The target was alpha-acetolactate decarboxylase from Pediococcus: MAKLFQHGTLAMLVDGLFGGTIDSNELLKHGDFGIGTAEGLNGELIVLNGVIYQALADGSVQKVNDEMLPFADVNWSKFENRVQVENANMQNVDQLLSKEAMFHNTFVAIKLTGTFDKVQTRVVEKQERPYPGLSETASQQKVFDAQTISGTVVGYYTPELFNGAGVAGMHLHFLDDKHQFGGHLLGFEATKAVLSWQILDGLDLELPTGDSEFMGHHPSSMEDVHQSISESEK

The starting design was a 79-residue minibinder: MSLFERTDRAIKGSNYEQLFQAPQELQGLMEFVAVAIARYGKDDPELRKELVKLFFQAQEMNSRANRAKFRALAREANQ

Folding the sequences together gives this model.
């Protein structure tokens, strides 16, 4: 019975709990395939074949060894379902997965391999204060483009039922075969690619209960949401 | 045109392809907002309020986009 192992939650990010709470070597005892984020949200993590890679805002990629991580999702890869996709892009892969696997109620591990005609990624970088246009300013994150590149799309589908513990929908990262280009996937085109998926039977959610900062913290998101709703109603 | 406006129009049927890309863009916004909260929110309570609001708006929009996507895919599957 295959499970998604998740350390931490996205709500912890809103509360500023970016400190590493799981050791990278301990994480790899729970899976060989996955995604995550680095301390301080400066970088995107890709776990592939039991190795953790970090795509950084300067466009580089490095291995992670003996590091502490605040959030990660991993599973043991057993991709028994696969198809070849012609002229693959975000839209038609999503459509194909929706027909081949039931996305409504299950976690699904997603892997796409091949030579990509185009790949576009984003790596989160801190922005200066522009209060009135935060959503527009955030869309100006570090965006990277590659052409004619072989690599792997890595990630998960989170069902709507579990929105809150995770983010509903597909969360995908990319890593090239040379381990020199990667990040949060924005889009791609491939003339031919192999799509693999693995339905996961459950969620193993680990909270950092050994961390005193986590245990003593009052989650501000509920208080701030209530205040925000009240203010917008006025 | 903002990300929220593009996503809302895609949900209403004006840009089918954006509906498949919107979750990735909205997740990027949520990550940016979390970094901003961590770095600036302690010293600026008004900014923190706006950033928390923006985070949950992006999360809700992502859910709306995913639901609209599945409705569109279900209609195509029944043809």
């Amino acid at each position: 019975m295959a499970k998604l192992f998740q350390h931490g939650t996205l709500a912890m990010l809103v509360d500023g709990l970016f400190g590493g709470t799981i050791d990278s070597n301990e994480l790899l005892k729970h899976g060989d395939f996955g995604i995550g984020t680095a301390e301080g949200l400066n970088g995107e993590l890709i776990v592939l074949n039991g190795v953790i890679y970090q795509a950084l805002a300067d466009g580089s990629v490095q291995k992670v060894n003996d590091e502490m991580l605040p959030f990660a999702d991993v599973n043991w890869s057993k991709f028994e379902n696969r198809v070849q996709v012609e002229n693959a892009n975000m839209q038609n892969v999503d459509q194909l997965l929706s027909k081949e696997a039931m996305f409504h109620n299950t976690f699904v591990a997603i892997k796409l391999t091949g030579t990509f005609d185009k790949v576009q990624t984003r790596v989160v970088e801190k922005q200066e204060r522009p209060y009135p246009g935060l959503s527009e300013t955030a869309s100006q994150q570090k965006v990277f483009d590659a052409q004619t590149i072989s690599g792997t799309v890595v990630g998960y589908y989170t069902p709507e039922l579990f929105n809150g513990a995770g983010v509903a929908g597909m969360h995908l990262h990319f890593l090239d075969d040379k381990h020199q280009f990667g990040g949060h996937l924005l889009g791609f085109e491939a003339t031919k690619a192999v799509l693999s998926w693995q339905i996961l039977d459950g969620l193993d959610l680990e909270l950092p209960t050994g961390d005193s900062e986590f245990m003593g913290h009052h989650p501000s998101s509920m208080e701030d949401v209530h205040q925000s709703i009240s203010e917008s109603e006025k | 045109m903002s990300l929220f406006e593009r996503t809302d129009r895609a949900i209403k049927g004006s840009n089918y392809e954006q509906l498949f890309q919107a979750p990735q863009e909205l997740q990027g916004l949520m990550e940016f907002v979390a970094v901003a909260i961590a770095r600036y929110g302690k010293d600026d309570p008004e900014l923190r309020k706006e950033l928390v609001k923006l985070f949950f708006q992006a999360q809700e929009m992502n859910s709306r986009a995913n639901r609209a996507k599945f409705r569109a895919l279900a209609r195509e599957a029944n043809q």

The site combined hydrophobic patches on the target (L10, L13, V14 and F18; L134; V225 and I229) with more polar stretches around Q91, D94 and Q95, around R122, and from E160 to H171. The binder met it mainly through its second and third helices. All structures and effects described here are computed predictions, untested by experiment. Each mutant was made from, and compared with, the best design so far, called the template.

R67->K, in the binder's third helix, left predicted binding essentially unchanged. The arginine had formed a salt bridge with target E160, whereas the lysine only packed against that residue, suggesting that the bridge was dispensable here. The starting design remained the template.

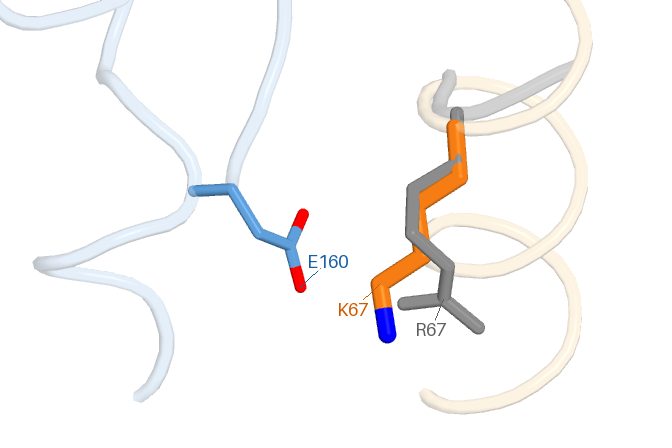
R67->K beside target E160, with the old side chain in gray, the new one in orange and target residues in blue. The close-ups each come from a single predicted structure, whose polar contacts are dashed; a bond that most other predictions lack is treated as absent in the text.

L54->M, on the same helix, was predicted to bind about as well as the template. The leucine had rested on target L134, and the more flexible methionine lay against S135 instead. Binder A36 and Y40 picked up packing on target Y131, but with no net benefit, and the substitution was not kept.

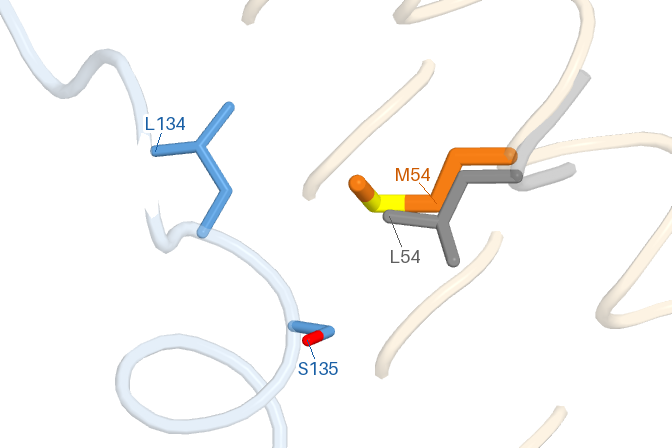
L54->M with target L134 and S135.

Q21->Y + Q24->F + G28->D + Y40->W, all in the second helix, made little difference to predicted binding. Binder D28 gained a salt bridge with target R122, and W40 spread over the target loop from Q127 to P130. However, F24 traded the glutamine's hydrogen bonds with target M170 and H184 for packing alone, and Y21 found no lasting partner. Gains and losses may have cancelled, and the template stood.

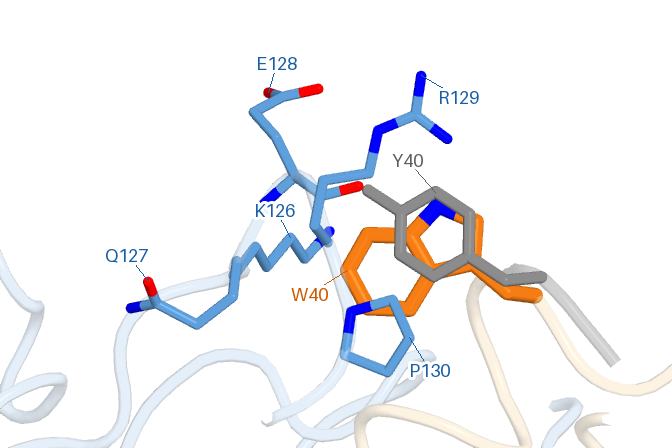
Y40->W with target K126, Q127, E128, R129 and P130.

R67->Y was predicted to impair binding and was discarded. The model could not place this mutant reliably, so its contacts were unknown. Since lysine had been tolerated, a flexible, positive side chain may suit the acidic target E160 better than a neutral ring does.

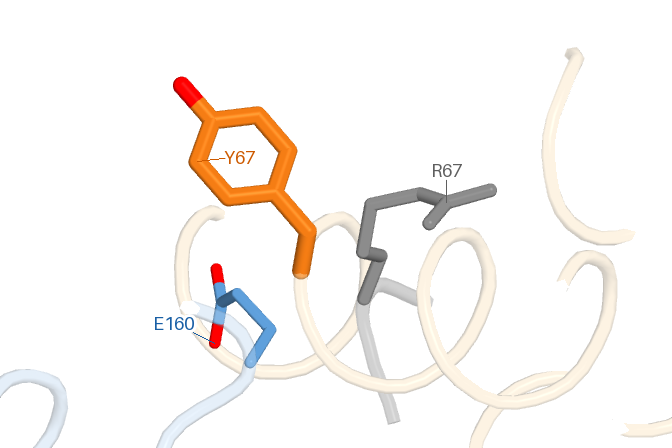
R67->Y near target E160.

With M30->H, in the second helix, predicted binding was reduced, and again no dependable pose emerged. The methionine had only grazed target V167. A polar ring may fit poorly in such nonpolar surroundings, though no contacts could confirm this. M30 stayed.

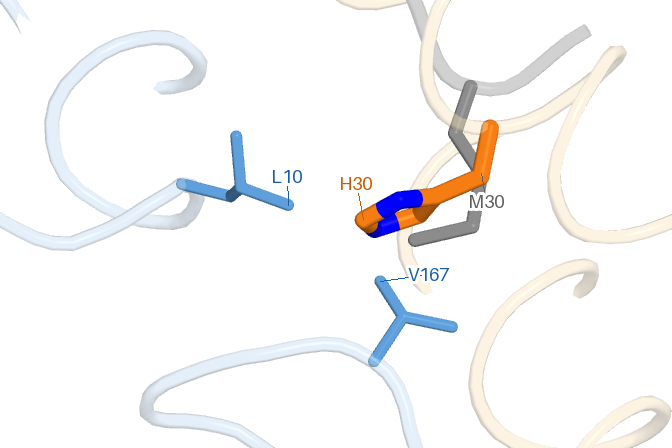
M30->H with target L10 and V167.

S2->G had no appreciable effect on predicted binding and was dropped. This loop residue at the binder's N-terminus brushed target S135 before and E136 afterwards, so it probably had little to contribute either way.

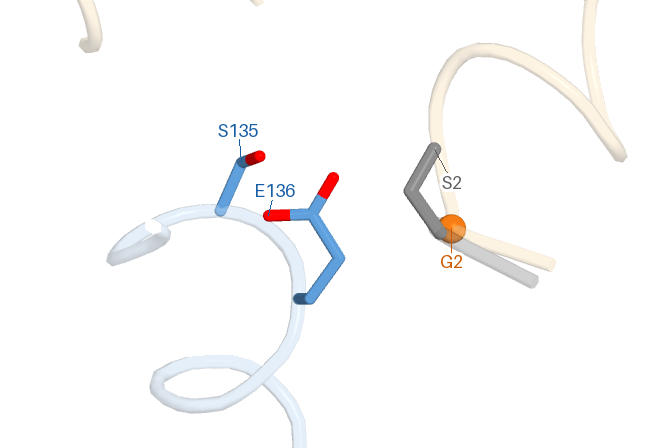
S2->G with target S135 and E136.

For Q24->M + A38->P + R39->K + R48->Y, predicted binding was about the same. Binder M24 kept the packing on target M90 but lost the glutamine's hydrogen bonds, while P38 sat on target F18 as the alanine had. K39 lay against target L41 rather than beside the like-charged K126, and Y48 hydrogen-bonded to the backbone of target V14 rather than to S220. These exchanges brought no overall advantage, and none was retained.

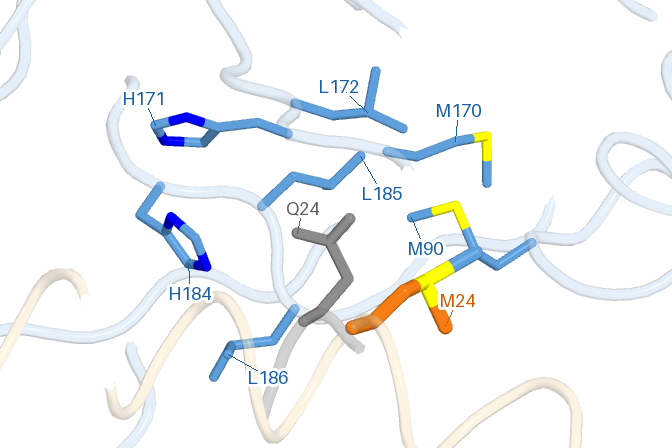
Q24->M with target M90, M170, H171, L172, H184, L185 and L186.

F56->L, in the third helix, neither improved nor reduced predicted binding noticeably. The phenylalanine had packed on target S221 and V225. The leucine touched H226 instead, and binder K53 settled against target I229. A ring did not seem essential here, but the template kept it.

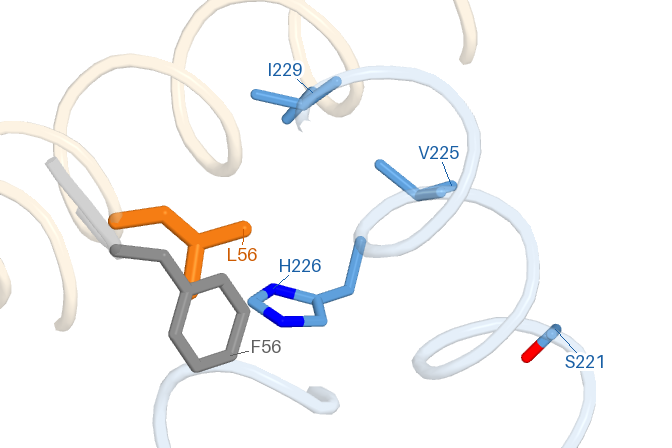
F56->L with target S221, V225, H226 and I229.

F20->W, in the second helix, was predicted to improve binding. The phenylalanine had lain across target Q91, D94 and Q95, whereas the larger indole reached M90 as well as Q91. Nearby, binder Y16 exchanged its hydrogen bond to the Q95 side chain for bonds to target D94 and the backbone of Q91 and Q95. The more hydrophobic partner for the ring and the reseated tyrosine plausibly outweighed the loss of binder Q24's hydrogen bonds to target H184. This mutant became the template.

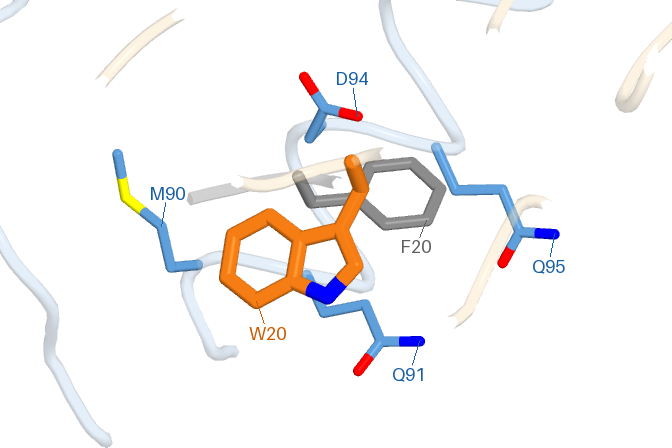
F20->W with target M90, Q91, D94 and Q95.

The Y16->E mutant was predicted to bind worse and was set aside. The tyrosine's hydrogen bonds and packing gave way to a faint touch on target Q91, and binder W20 slipped off target M90. Glutamate lacks the ring's reach and flat surface, and its charge may also have been unwelcome near target D94.

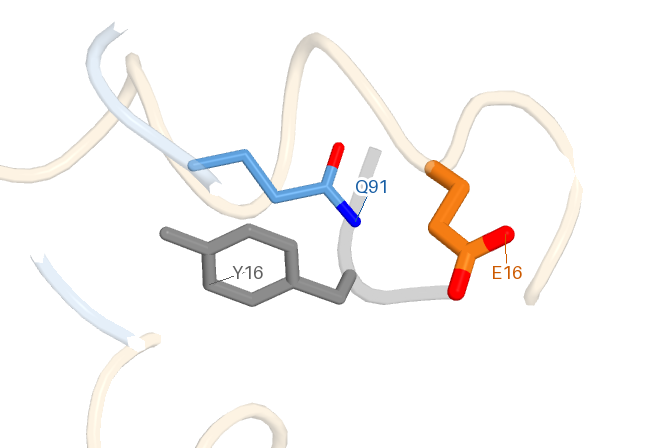
Y16->E beside target Q91, with the old binder laid onto the new pose.

K53->F + F55->A + N66->Q + R67->F, all in the third helix, sharply reduced predicted binding and left the binder's position uncertain. In the template, K53 had been marginal, F55 had packed on target V14, N66 had bonded to the backbone of target A168, and R67 had paired with target E160. Removing a large hydrophobic side chain and again putting a ring at 67 were plausible causes, but no substitution could be singled out. The set was rejected.

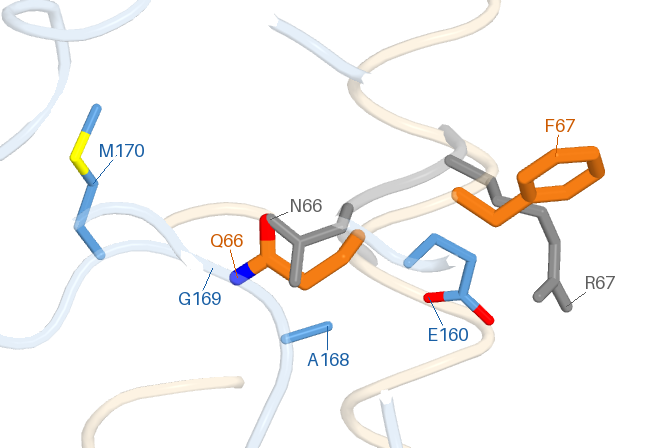
N66->Q and R67->F with target E160, A168, G169 and M170.

With F32->D + F56->Y + Q59->M + N66->Q, predicted binding was improved. Binder position 32 gave up packing on target Q127 and T137 for a salt bridge with R122, a natural partner for a carboxylate. Y56 kept contact with target V225 but not M222 or I229, and M59 packed on target N163, which the glutamine had only skimmed. Q66 lost the asparagine's bond to the backbone of target A168. The salt bridge offered an appealing explanation, but its share could not be separated from the rest. All four substitutions entered the template.

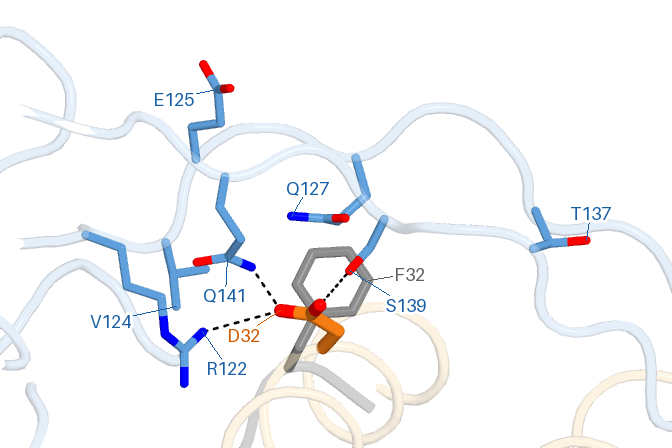
F32->D with target R122, V124, E125, Q127, T137, S139 and Q141.

R67->K, made on this template, was predicted to improve binding greatly and was carried forward. The local contacts did not explain why: the arginine had packed and paired with target E160, and the lysine hardly reached it. Farther away, binder Y16 bonded to the backbone of target M90 instead of Q95, W20 moved from target Q91 to G187, and Q24 packed on target L185, so the binder may have seated itself differently. The same substitution had been neutral in the starting design, a reminder that an effect can depend on the surrounding sequence.

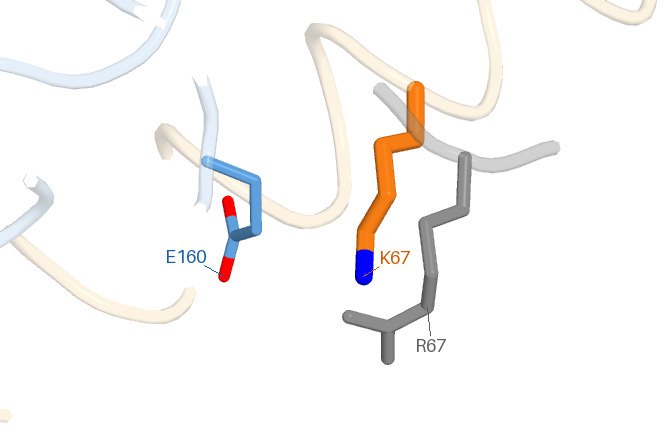
R67->K beside target E160.

E31->A + K53->E + M59->F + N62->K was predicted to impair binding severely, and no trustworthy complex was obtained. Binder E31, although close to the like-charged target E44, had formed a salt bridge with R122 and packed on V124. Binder M59 had fitted against target L10 and G164, while K53 and N62 had hydrogen-bonded to target S228 and the A168 backbone, respectively. Losing the bridge or crowding the target with larger side chains could have been responsible. The template was unchanged.

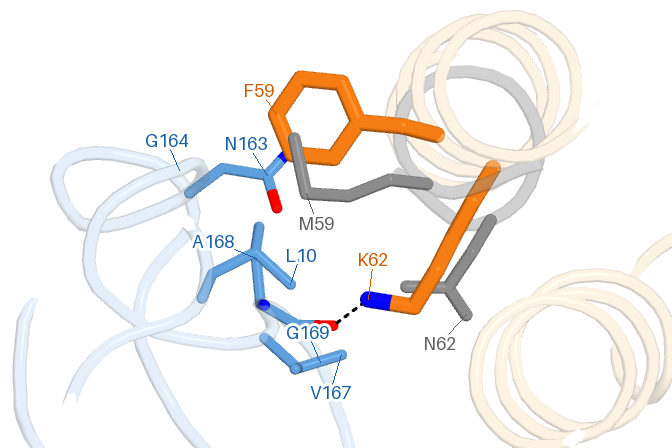
M59->F and N62->K with target L10, N163, G164, V167, A168 and G169.

Y16->Q reduced predicted binding and was not adopted. The tyrosine had packed on target Q91 and D94 and hydrogen-bonded to D94 and the backbone of M90 and Q91. The glutamine scarcely met Q91, and binder W20 left target M90 and G187. Because a neutral replacement also fared worse, the earlier glutamate result probably reflected loss of the tyrosine rather than charge alone.

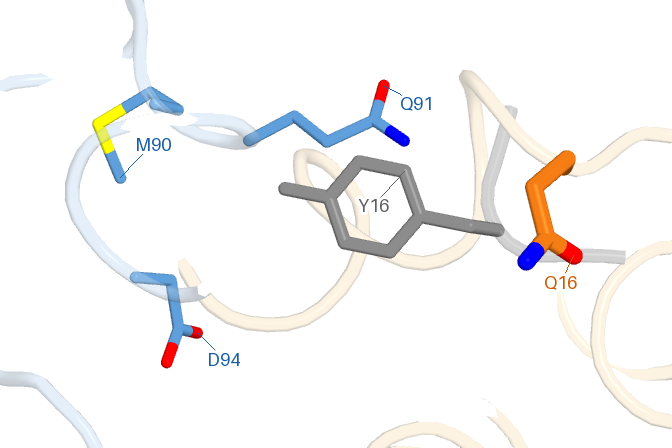
Y16->Q with target M90, Q91 and D94.

The E76->G mutant was predicted to bind far worse and was also left behind. The glutamate, late in the third helix, had made only glancing contact with target Q91, too little to explain the loss. Glycine tends to destabilize helices and may have disturbed the binder's seating: its Y16, W20 and Q24 lost their contacts with target M90, G187 and L185, respectively.

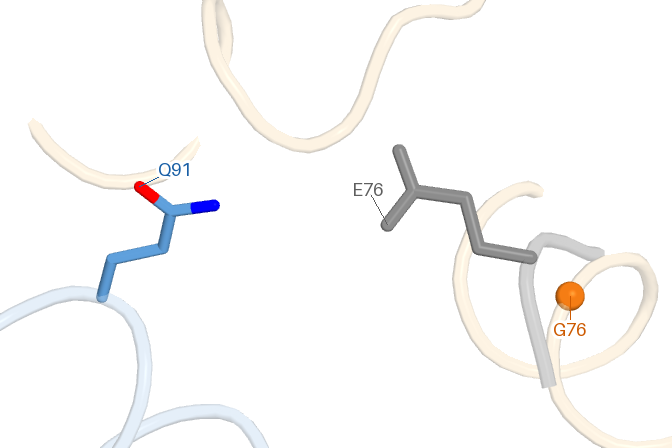
E76->G near target Q91.

The best design carried F20->W + F32->D + F56->Y + Q59->M + N66->Q + R67->K. It was predicted to bind far better than the starting design, with a confidently modelled interface: MSLFERTDRAIKGSNYEQLWQAPQELQGLMEDVAVAIARYGKDDPELRKELVKLFYQAMEMNSRAQKAKFRALAREANQ

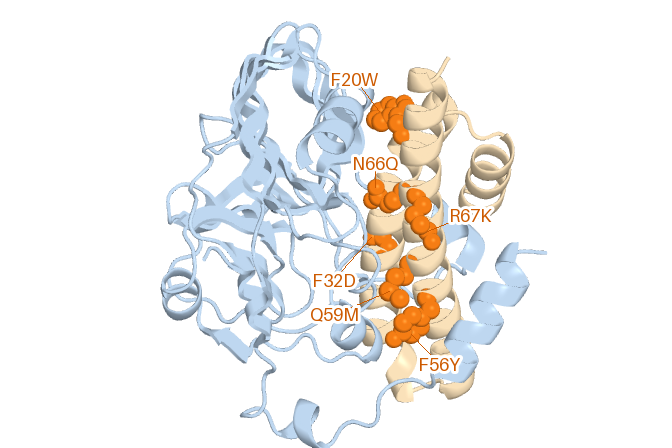
The final complex, with the target in pale blue, the binder in pale orange and side chains that differ from the start as orange spheres.

For this target, the predictions favor two aromatic residues on the binder beside the target helix spanning M90 to Q95: a tyrosine at 16 that both packs and hydrogen-bonds, and a tryptophan at 20 that reaches M90. They also favor lysine at 67, at least alongside the other retained substitutions.

Other preferences rest on the modelled contacts and on grouped substitutions, so they are less certain. Acidic binder residues at 31 and 32 paired with target R122. Nonpolar side chains at binder positions 30, 37, 38, 52, 55 and 59 covered the target's L10, V14 and F18, and binder Y56 lay on target V14 and V225. Amides at binder positions 27, 62 and 66 hydrogen-bonded to the target backbone at A168 and M170, while binder R48 and K69 paired with target D15 and D94. The predictions argue against replacing the binder's Y16 with a smaller polar residue, and against histidine at 30, an aromatic ring at 67 or glycine at 76.